The starting design is a 73-residue minibinder with three helices, and the modelling finds no reliable position for it on its target, a eukaryotic thioredoxin. All structures and effects on binding described here are computed, and none has been tested by experiment.

Target sequence: MVHHVKDQGDLEAKLTEAGASLVVIDFFATWCGPCKIIAPKLEELSAEYPDVVFLKVDVDECEDIATDYNISAMPTFVFIKNKEKVESFSGASYDLLKEKVLKLK

Starting binder sequence: QRRRRPTRFQRRLLRKQIRDLREYAEEDEEAAELLAVALAAEEDEEIDYYAISEFYEIYERIIRRERLRRALQ

Structure prediction before any mutation:
């Protein structure tokens, strides 16, 4: 299940809870067509890899988070381990998303 | 509903999109047309959310096309 992040405190709590587990953050907007297309595939991926923490951030609801991560395209996927960003990419490529999850988990 | 004040993120994104479109507008007619729409939208205090979705899709298509063109130069 992909967790919808509510604010910076919620994000920090999720990153702390994840510990060494891979965290994948989907930065999206409700008006972003490609974001809507990939969203159900992200939910499927989250069910397939329950040891990976999947989060989603609405850039309009959480403008401060989007600014802190320098989000300038959507969707953008950010990969975090031990509270450090290890990779990111933009675009609705499920193949690339799954490749990164398998490599980094 | 459809019209509301843009968020800080939307304003920041629009400024970036304008920068990108200016770079391609002399050689890409669709980029020049979209630039005109973007400049008009920058002056508005409210936005049309349907127009944002269409604008973003066109913008992404242009950027992808122009990146390919540059890679072939």
């Amino acid at each position: 299940m992909v967790h919808h992040v509510k604010d910076q405190g919620d994000l920090e709590a999720k990153l702390t809870e994840a510990g060494a587990s891979l965290v994948v953050i989907d930065f999206f907007a409700t008006w972003c067509g490609p974001c809507k297309i990939i969203a159900p595939k992200l939910e499927e991926l989250s069910a397939e890899y329950p040891d990976v923490v999947f989060l989603k951030v609405d850039v309009d609801e959480c403008e401060d988070i989007a600014t802190d991560y320098n989000i300038s395209a959507m969707p953008t996927f950010v990969f975090i381990k031990n509270k450090e960003k290890v990779e990111s990419f933009s675009g609705a490529s499920y193949d690339l998303l799954k490749e990164k999850v398998l490599k980094l988990k | 509903q459809r019209r509301r004040r843009p968020t800080r993120f939307q304003r920041r994104l629009l400024r970036k999109q304008i920068r990108d479109l200016r770079e391609y507008a002399e050689e890409d007619e669709e980029a020049a047309e979209l630039l005109a729409v973007a400049l008009a939208a920058e002056e508005d205090e409210e936005i049309d959310y349907y127009a944002i979705s269409e604008f973003y899709e066109i913008y992404e298509r242009i950027i992808r096309r122009e990146r390919l063109r540059r890679a072939l130069q």

Each mutant is made from, and compared with, the best design so far, called the template. Residues belong to the binder unless identified as the target's.

The first mutant, T7→K/R8→H/K16→T, alters a loop residue and two positions in helix 1, none with an assignable contact. It is inferior by the score. Its placement is also uncertain, so contacts cannot explain the difference, and the starting design remains the template.

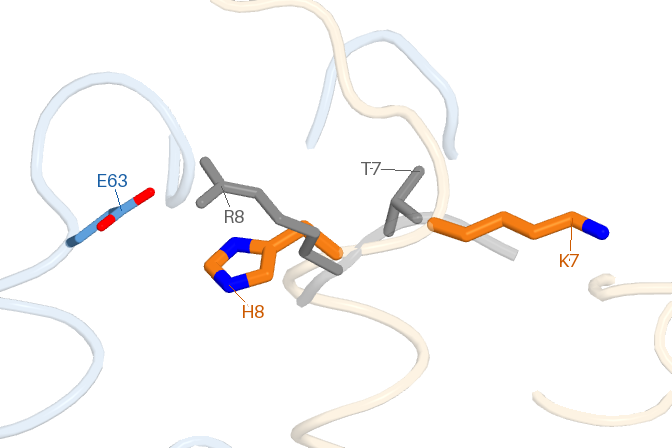
T7→K/R8→H near target E63, with the old binder laid onto the new pose, old side chains in gray, new ones in orange and target residues in blue. Dashes in these pictures mark polar contacts in a single prediction; the description keeps to bonds found in a majority of the models.

Y49→Q/S53→G changes two residues of helix 3, again without known partners. Predicted affinity is higher, and the mutant becomes the template. The binder now adopts a defined position, in which G53 grazes target W31 and Q49 has no consistent contact. Smaller side chains may let the helix approach the tryptophan, although the two substitutions cannot be judged separately.

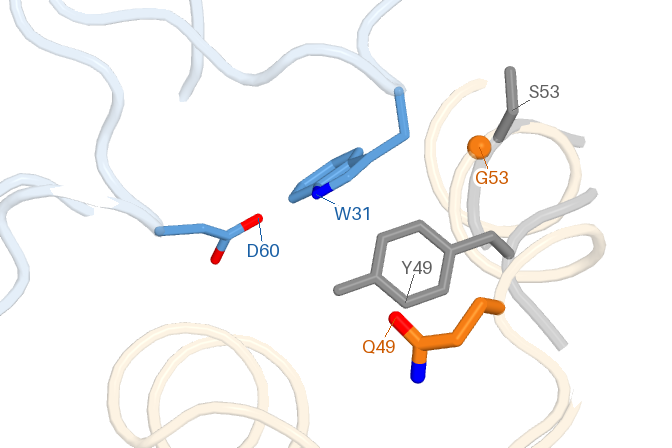
Y49→Q/S53→G with target W31 and D60.

In Y56→F/E57→S, the outgoing tyrosine lies against target W31 and M74 and hydrogen-bonds to the latter's backbone, while the glutamate brushes target G33 and P34. The modelled interaction gets weaker. The binder can no longer be placed with confidence. Phenylalanine lacks the tyrosine hydroxyl, so a lost backbone bond is a plausible cause, though shortening residue 57 may contribute.

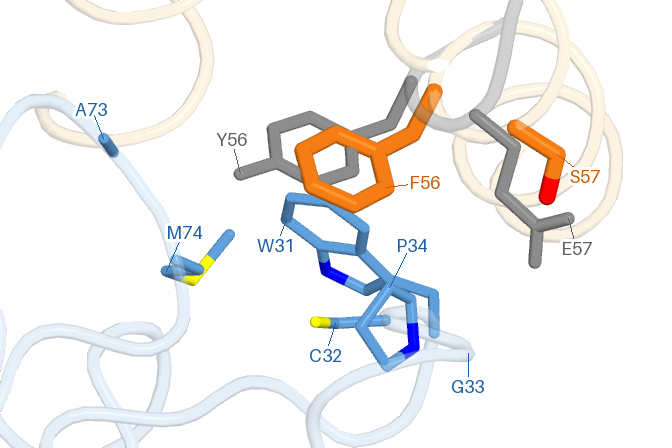
Y56→F/E57→S among target W31, G33, P34, A73 and M74.

I52→F replaces a helix 3 isoleucine that rests on target W31. Predicted affinity is much higher, and F52 is carried forward. The phenylalanine meets the same tryptophan, while Q10 gives up its hydrogen bond and packing with target D60 to settle against that ring too. Here a single substitution accounts for the gain, probably because a broad aromatic side chain fits the indole better than a branched aliphatic one.

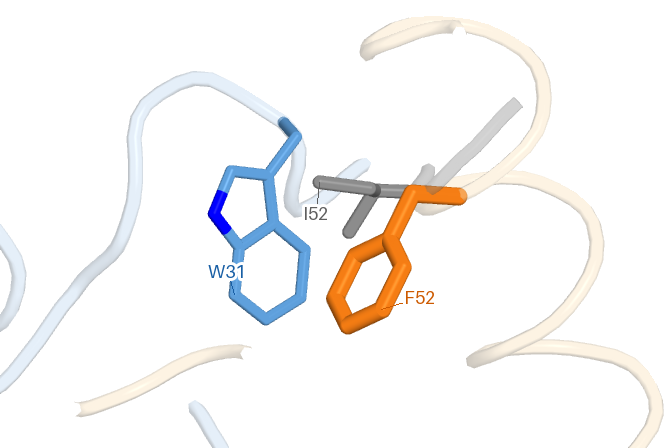
I52→F beside target W31.

R12→K/E57→A acts on an arginine that hydrogen-bonds to the backbone of target I71 and a glutamate that now leans on target P34. This mutant is inferior by the score and is set aside. Neither new residue keeps a stable contact. Lysine presumably cannot reproduce the reach and bonding geometry of arginine, and alanine appears too short to meet the proline.

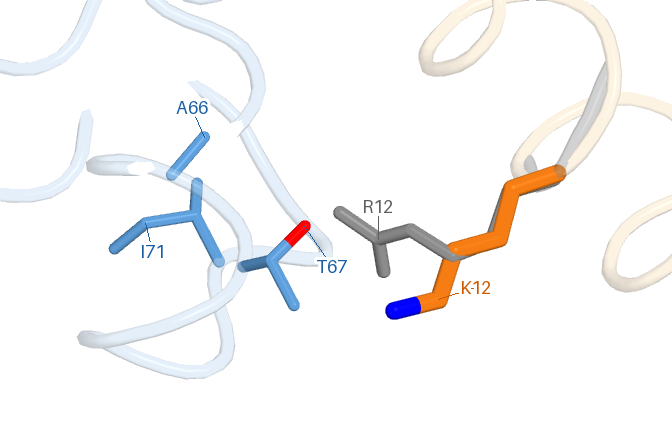
R12→K with target A66, T67 and I71.

R12→V/E60→Y replaces the same arginine together with a glutamate that skims target S72 and A73. The modelled interaction gets much weaker. Y60 reaches target P34 and G91 and bonds to the backbone of target A92, but V12 has no lasting partner. F9 also loses target A66, and E57 shifts from target P34 to G33. The tyrosine's new contacts may thus come at the cost of a disturbed fit elsewhere, or simply fail to make up for the arginine.

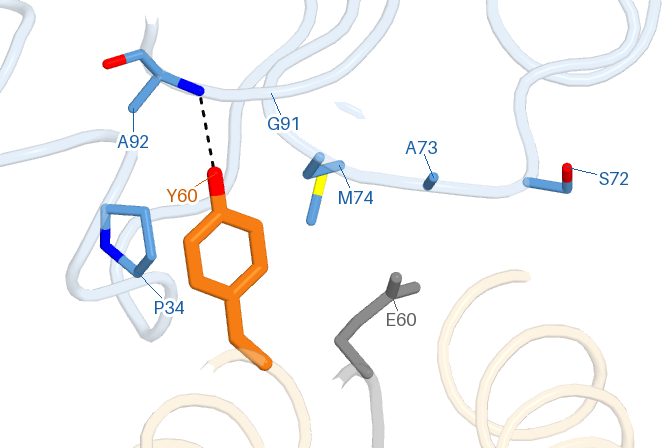
E60→Y surrounded by target P34, S72, A73, M74, G91 and A92.

R8→H/G53→L/E57→M involves both contacting helices. R8 engages target E63 through packing, a salt bridge and a backbone hydrogen bond, G53 lies at the edge of target W31, and E57 meets target P34. Predicted affinity is far lower. No dependable pose remains. A mostly neutral histidine would be a poor salt-bridge partner, and leucine may crowd the tryptophan, but the individual effects are unresolved.

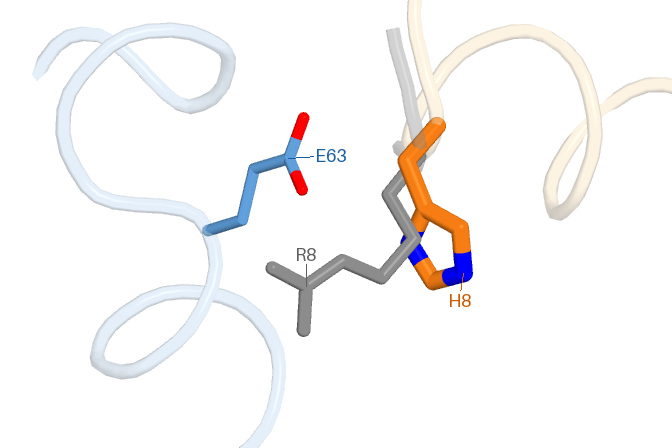
R8→H opposite target E63.

Y56→H/E60→M/E66→L exchanges the tyrosine on target W31 and M74, the glutamate near target S72 and A73, and a glutamate with no regular contact. The mutant is superior by the score, and all three substitutions enter the template. H56 preserves the tyrosine's contacts, including the bond to the target M74 backbone, and adds target A73, which M60 also meets. L13 now reaches target S72, and R64 bonds to the backbone of target S90. A compact hydrogen-bonding ring and a flexible nonpolar chain plausibly suit this stretch of loop, though neither can be credited alone.

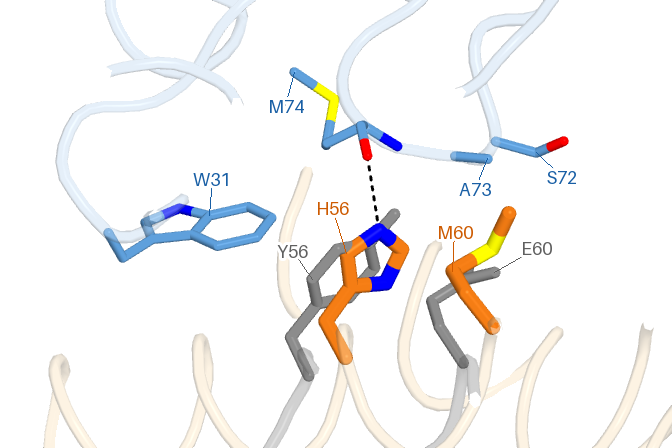
Y56→H/E60→M with target W31, S72, A73 and M74.

G53→I/E57→W enlarges the glycine bordering target W31 and the glutamate resting on target P34. The modelled interaction becomes far weaker. As with leucine at position 53, the binder loses its defined placement. This part of helix 3 may sit too close to the target for added bulk, although both mutants also change position 57.

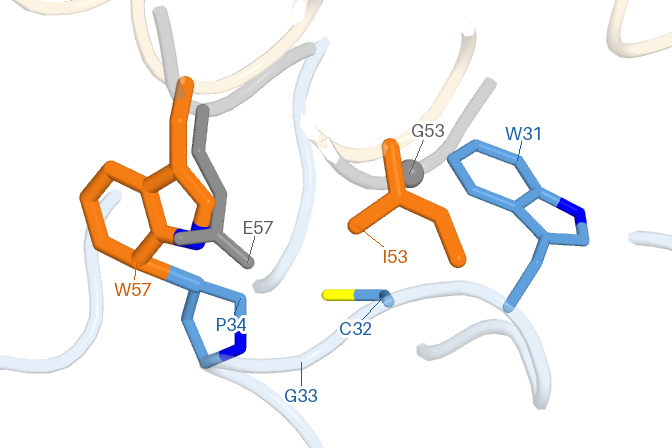
G53→I/E57→W alongside target W31, C32, G33 and P34.

Both residues changed in Q49→D/F52→L face target W31, the glutamine only marginally. Predicted affinity is much lower. D49 and L52 both contact the tryptophan, yet F9 and Q10 leave it, F9 gaining target E63 and Q10 bonding to target D60. R8 also loses its packing against target E63. The pattern suggests that the F52 ring helps organize helix 1 around the tryptophan, with the new negative charge a possible further cost.

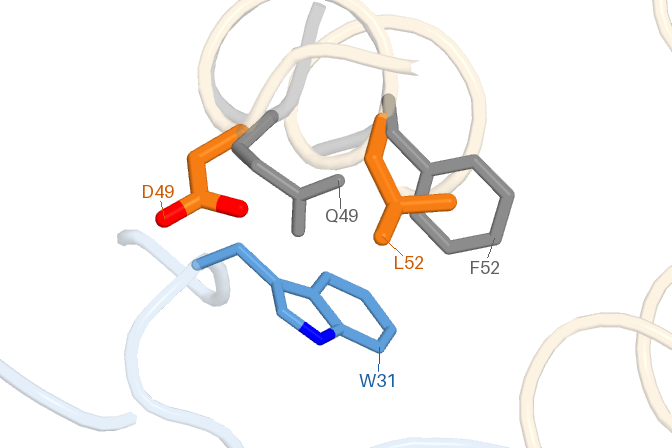
Q49→D/F52→L next to target W31.

R22→E/I58→E/L68→R alters three residues that have no persistent contact with the target. By the score it is essentially level with the template, which is retained. The new side chains likewise stay free of the target. R12 trades its bond to the target I71 backbone for one to target T67, apparently at little net cost.

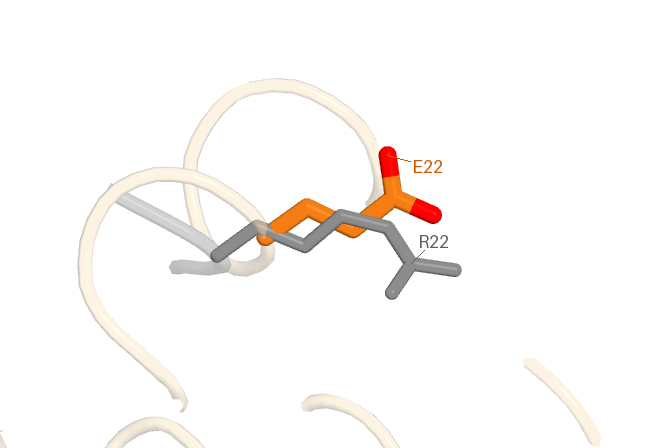
R22→E, with no target residue close enough to be drawn.

R4→E/F55→L/I58→E changes one loop position and two in helix 3, none of them steadily engaged with the target. Predicted affinity is about the same, and the template stands. No new contacts appear, which probably explains why changes in both charge and size are tolerated here.

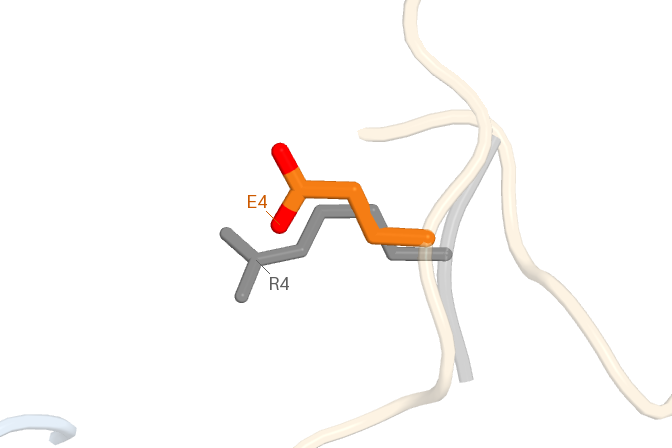
R4→E, with no target residue within drawing range.

Q49→Y/A51→F puts aromatic rings in place of the glutamine at the margin of target W31 and an alanine without a target partner. The result is markedly inferior by the score. Y49 hydrogen-bonds to target T30 and lies against target W31, F51 stays unengaged, and R12 loses its bond to the target I71 backbone. Extra bulk on helix 3 may shift the binder enough to disturb helix 1.

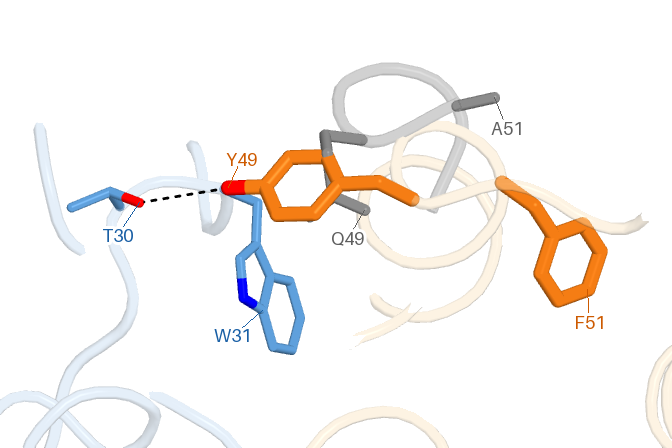
Q49→Y/A51→F with target T30 and W31.

K16→R/Q49→Y pairs that substitution at position 49 with a change to the lysine lying on target S72. The modelled interaction gets much weaker. R16 keeps the serine contact and Y49 again meets target T30 and W31, but H56 no longer packs against target M74. The shared tyrosine is the likelier cause, since in both mutants its local gains accompany a loss elsewhere.

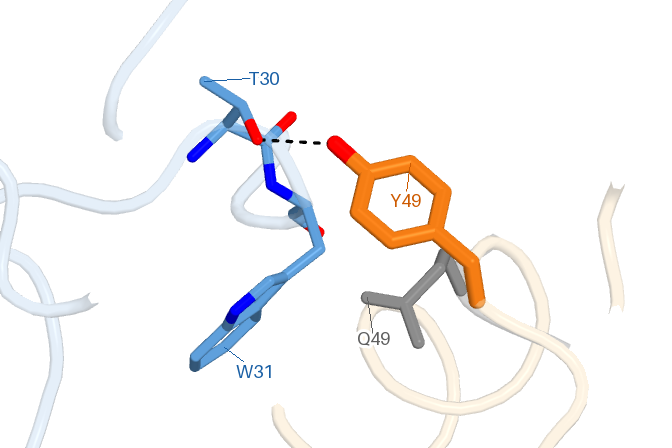
Q49→Y beside target T30 and W31.

Q17→E/L68→R introduces charges at two positions, in helices 1 and 3, that lack stable target contacts. Predicted affinity is higher, and both substitutions are carried forward. Neither new residue engages the target, and H56 loses its packing against target W31, so the contacts do not explain the gain.

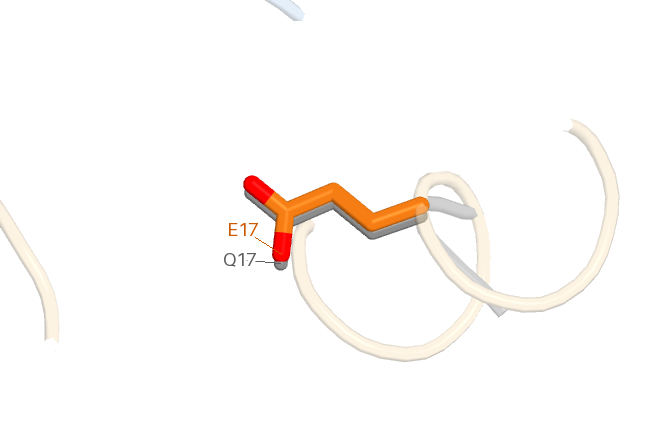
Q17→E, with no target residue near enough to appear.

F52→L/M60→E replaces the phenylalanine on target W31 and the methionine that now spans target A73 and S90. This mutant is far inferior by the score. Its position on the target becomes uncertain, perhaps because it gives up aromatic packing at one site while returning a charge to a site better served by a nonpolar chain.

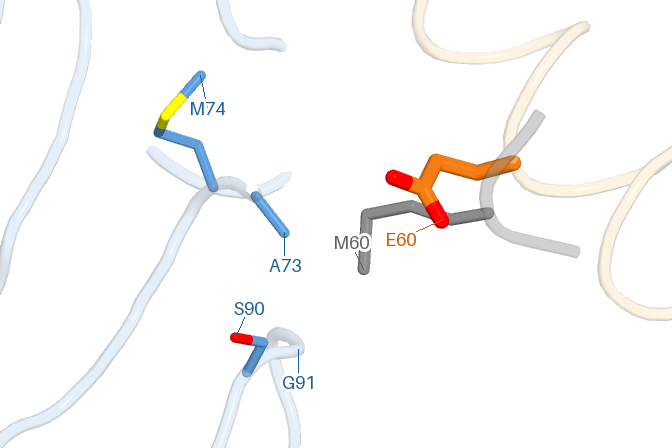
M60→E among target A73, M74, S90 and G91.

V37→E/Q49→Y/F52→I combines a change at a noncontacting valine in helix 2 with changes at two neighbours of target W31. Predicted affinity is much lower. Y49 bonds to target T30, and both Y49 and I52 touch the tryptophan. The contacts alone do not account for the decline, but it agrees with the earlier advantage of phenylalanine over isoleucine and with the other Q49→Y mutants.

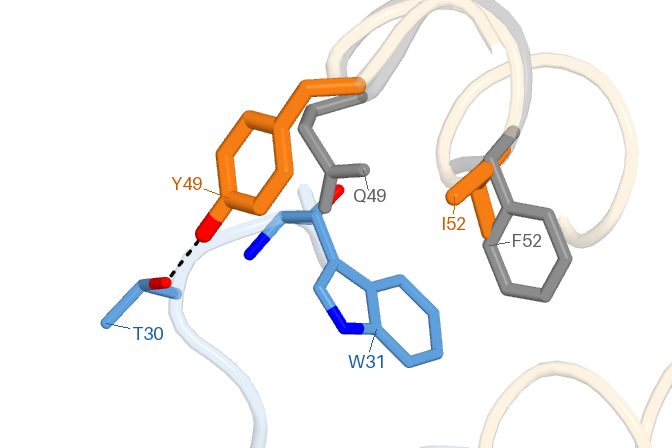
Q49→Y/F52→I with target T30 and W31.

E57→V/R64→Y exchanges the glutamate against target P34 and the arginine bonded to the target S90 backbone. The modelled interaction is practically unchanged, so the template is kept. V57 maintains the proline contact, suggesting that packing matters more than charge there. Y64 only brushes the serine, while F9 gains packing and a backbone hydrogen bond with target E63, which may offset the lost bond.

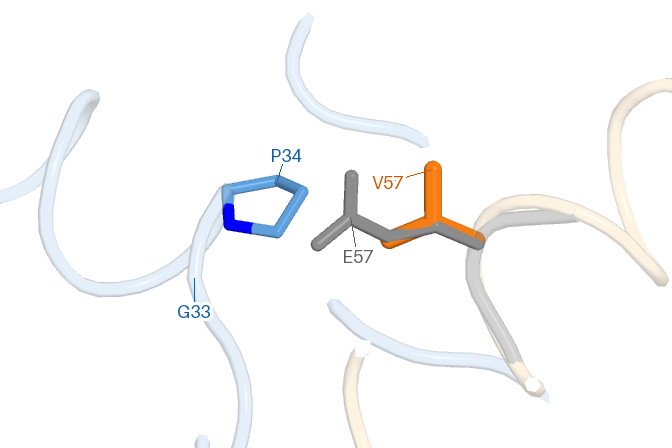
E57→V next to target G33 and P34.

Q10→S/K16→N shortens two helix 1 side chains that rest on target W31 and S72, respectively. Predicted affinity is far lower. S10 makes only glancing contact with target W31 and D60, as does N16 with target S72, although H56 regains the tryptophan. The shorter residues probably cannot fill the space between helix and target.

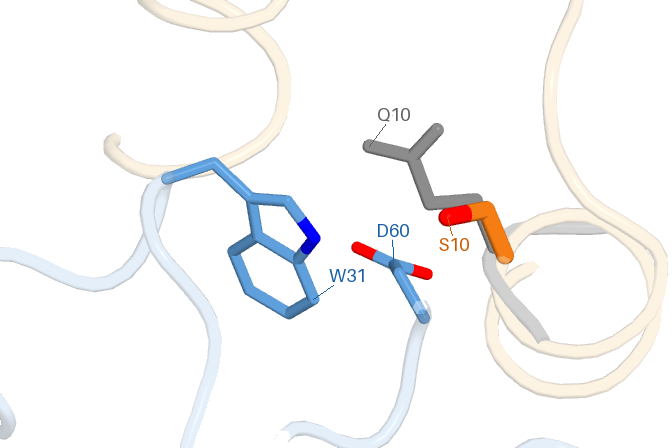
Q10→S with target W31 and D60.

The best design overall is the template established by Q17→E/L68→R. It differs from the start by Q17→E/Y49→Q/I52→F/S53→G/Y56→H/E60→M/E66→L/L68→R, has a much higher predicted affinity, and forms a confidently modelled interface through helices 1 and 3.

Final binder sequence: QRRRRPTRFQRRLLRKEIRDLREYAEEDEEAAELLAVALAAEEDEEIDQYAFGEFHEIYMRIIRRLRRRRALQ

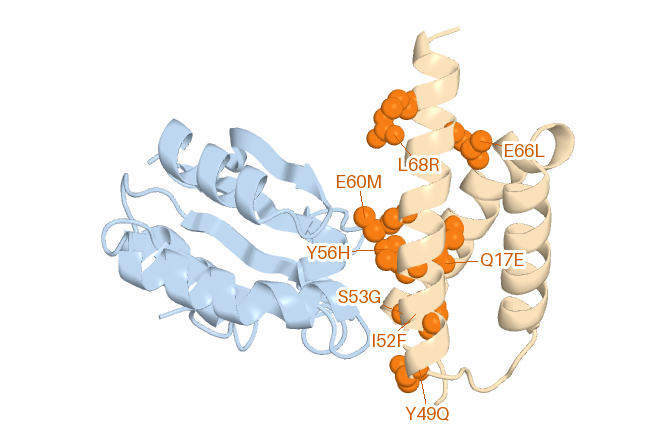
The whole final complex, with the target in pale blue, the binder in pale orange and side chains that differ from the start as orange spheres.

The predictions favor a binder that surrounds target W31. Phenylalanine at position 52 is the best-supported choice, joined by Q10, L13 and F9, whose ring also meets target V59, A66, I71 and M74. Around this core, they favor hydrogen bonds to the target's backbone, from arginine at 12 to target I71 and from a polar ring at 56 to target M74. The bond from R64 to target S90 appears more replaceable. Methionine at 60 suits target A73 and S90, position 57 seems to need a medium-sized side chain against target P34, and a long residue at 16 reaches target S72. T7 and R8 complement the acidic target residues D60 and E63.

The models disfavor aliphatic replacements for F52, tyrosine at 49, bulky residues at 53 and 57 together, shortening at 10 and 16, and loss of the arginines at 8 and 12. Apart from the preference for phenylalanine over isoleucine at 52, these are inferences from combined substitutions. A new contact is expected to help most when the packing around target W31 and the nearby backbone bonds are preserved.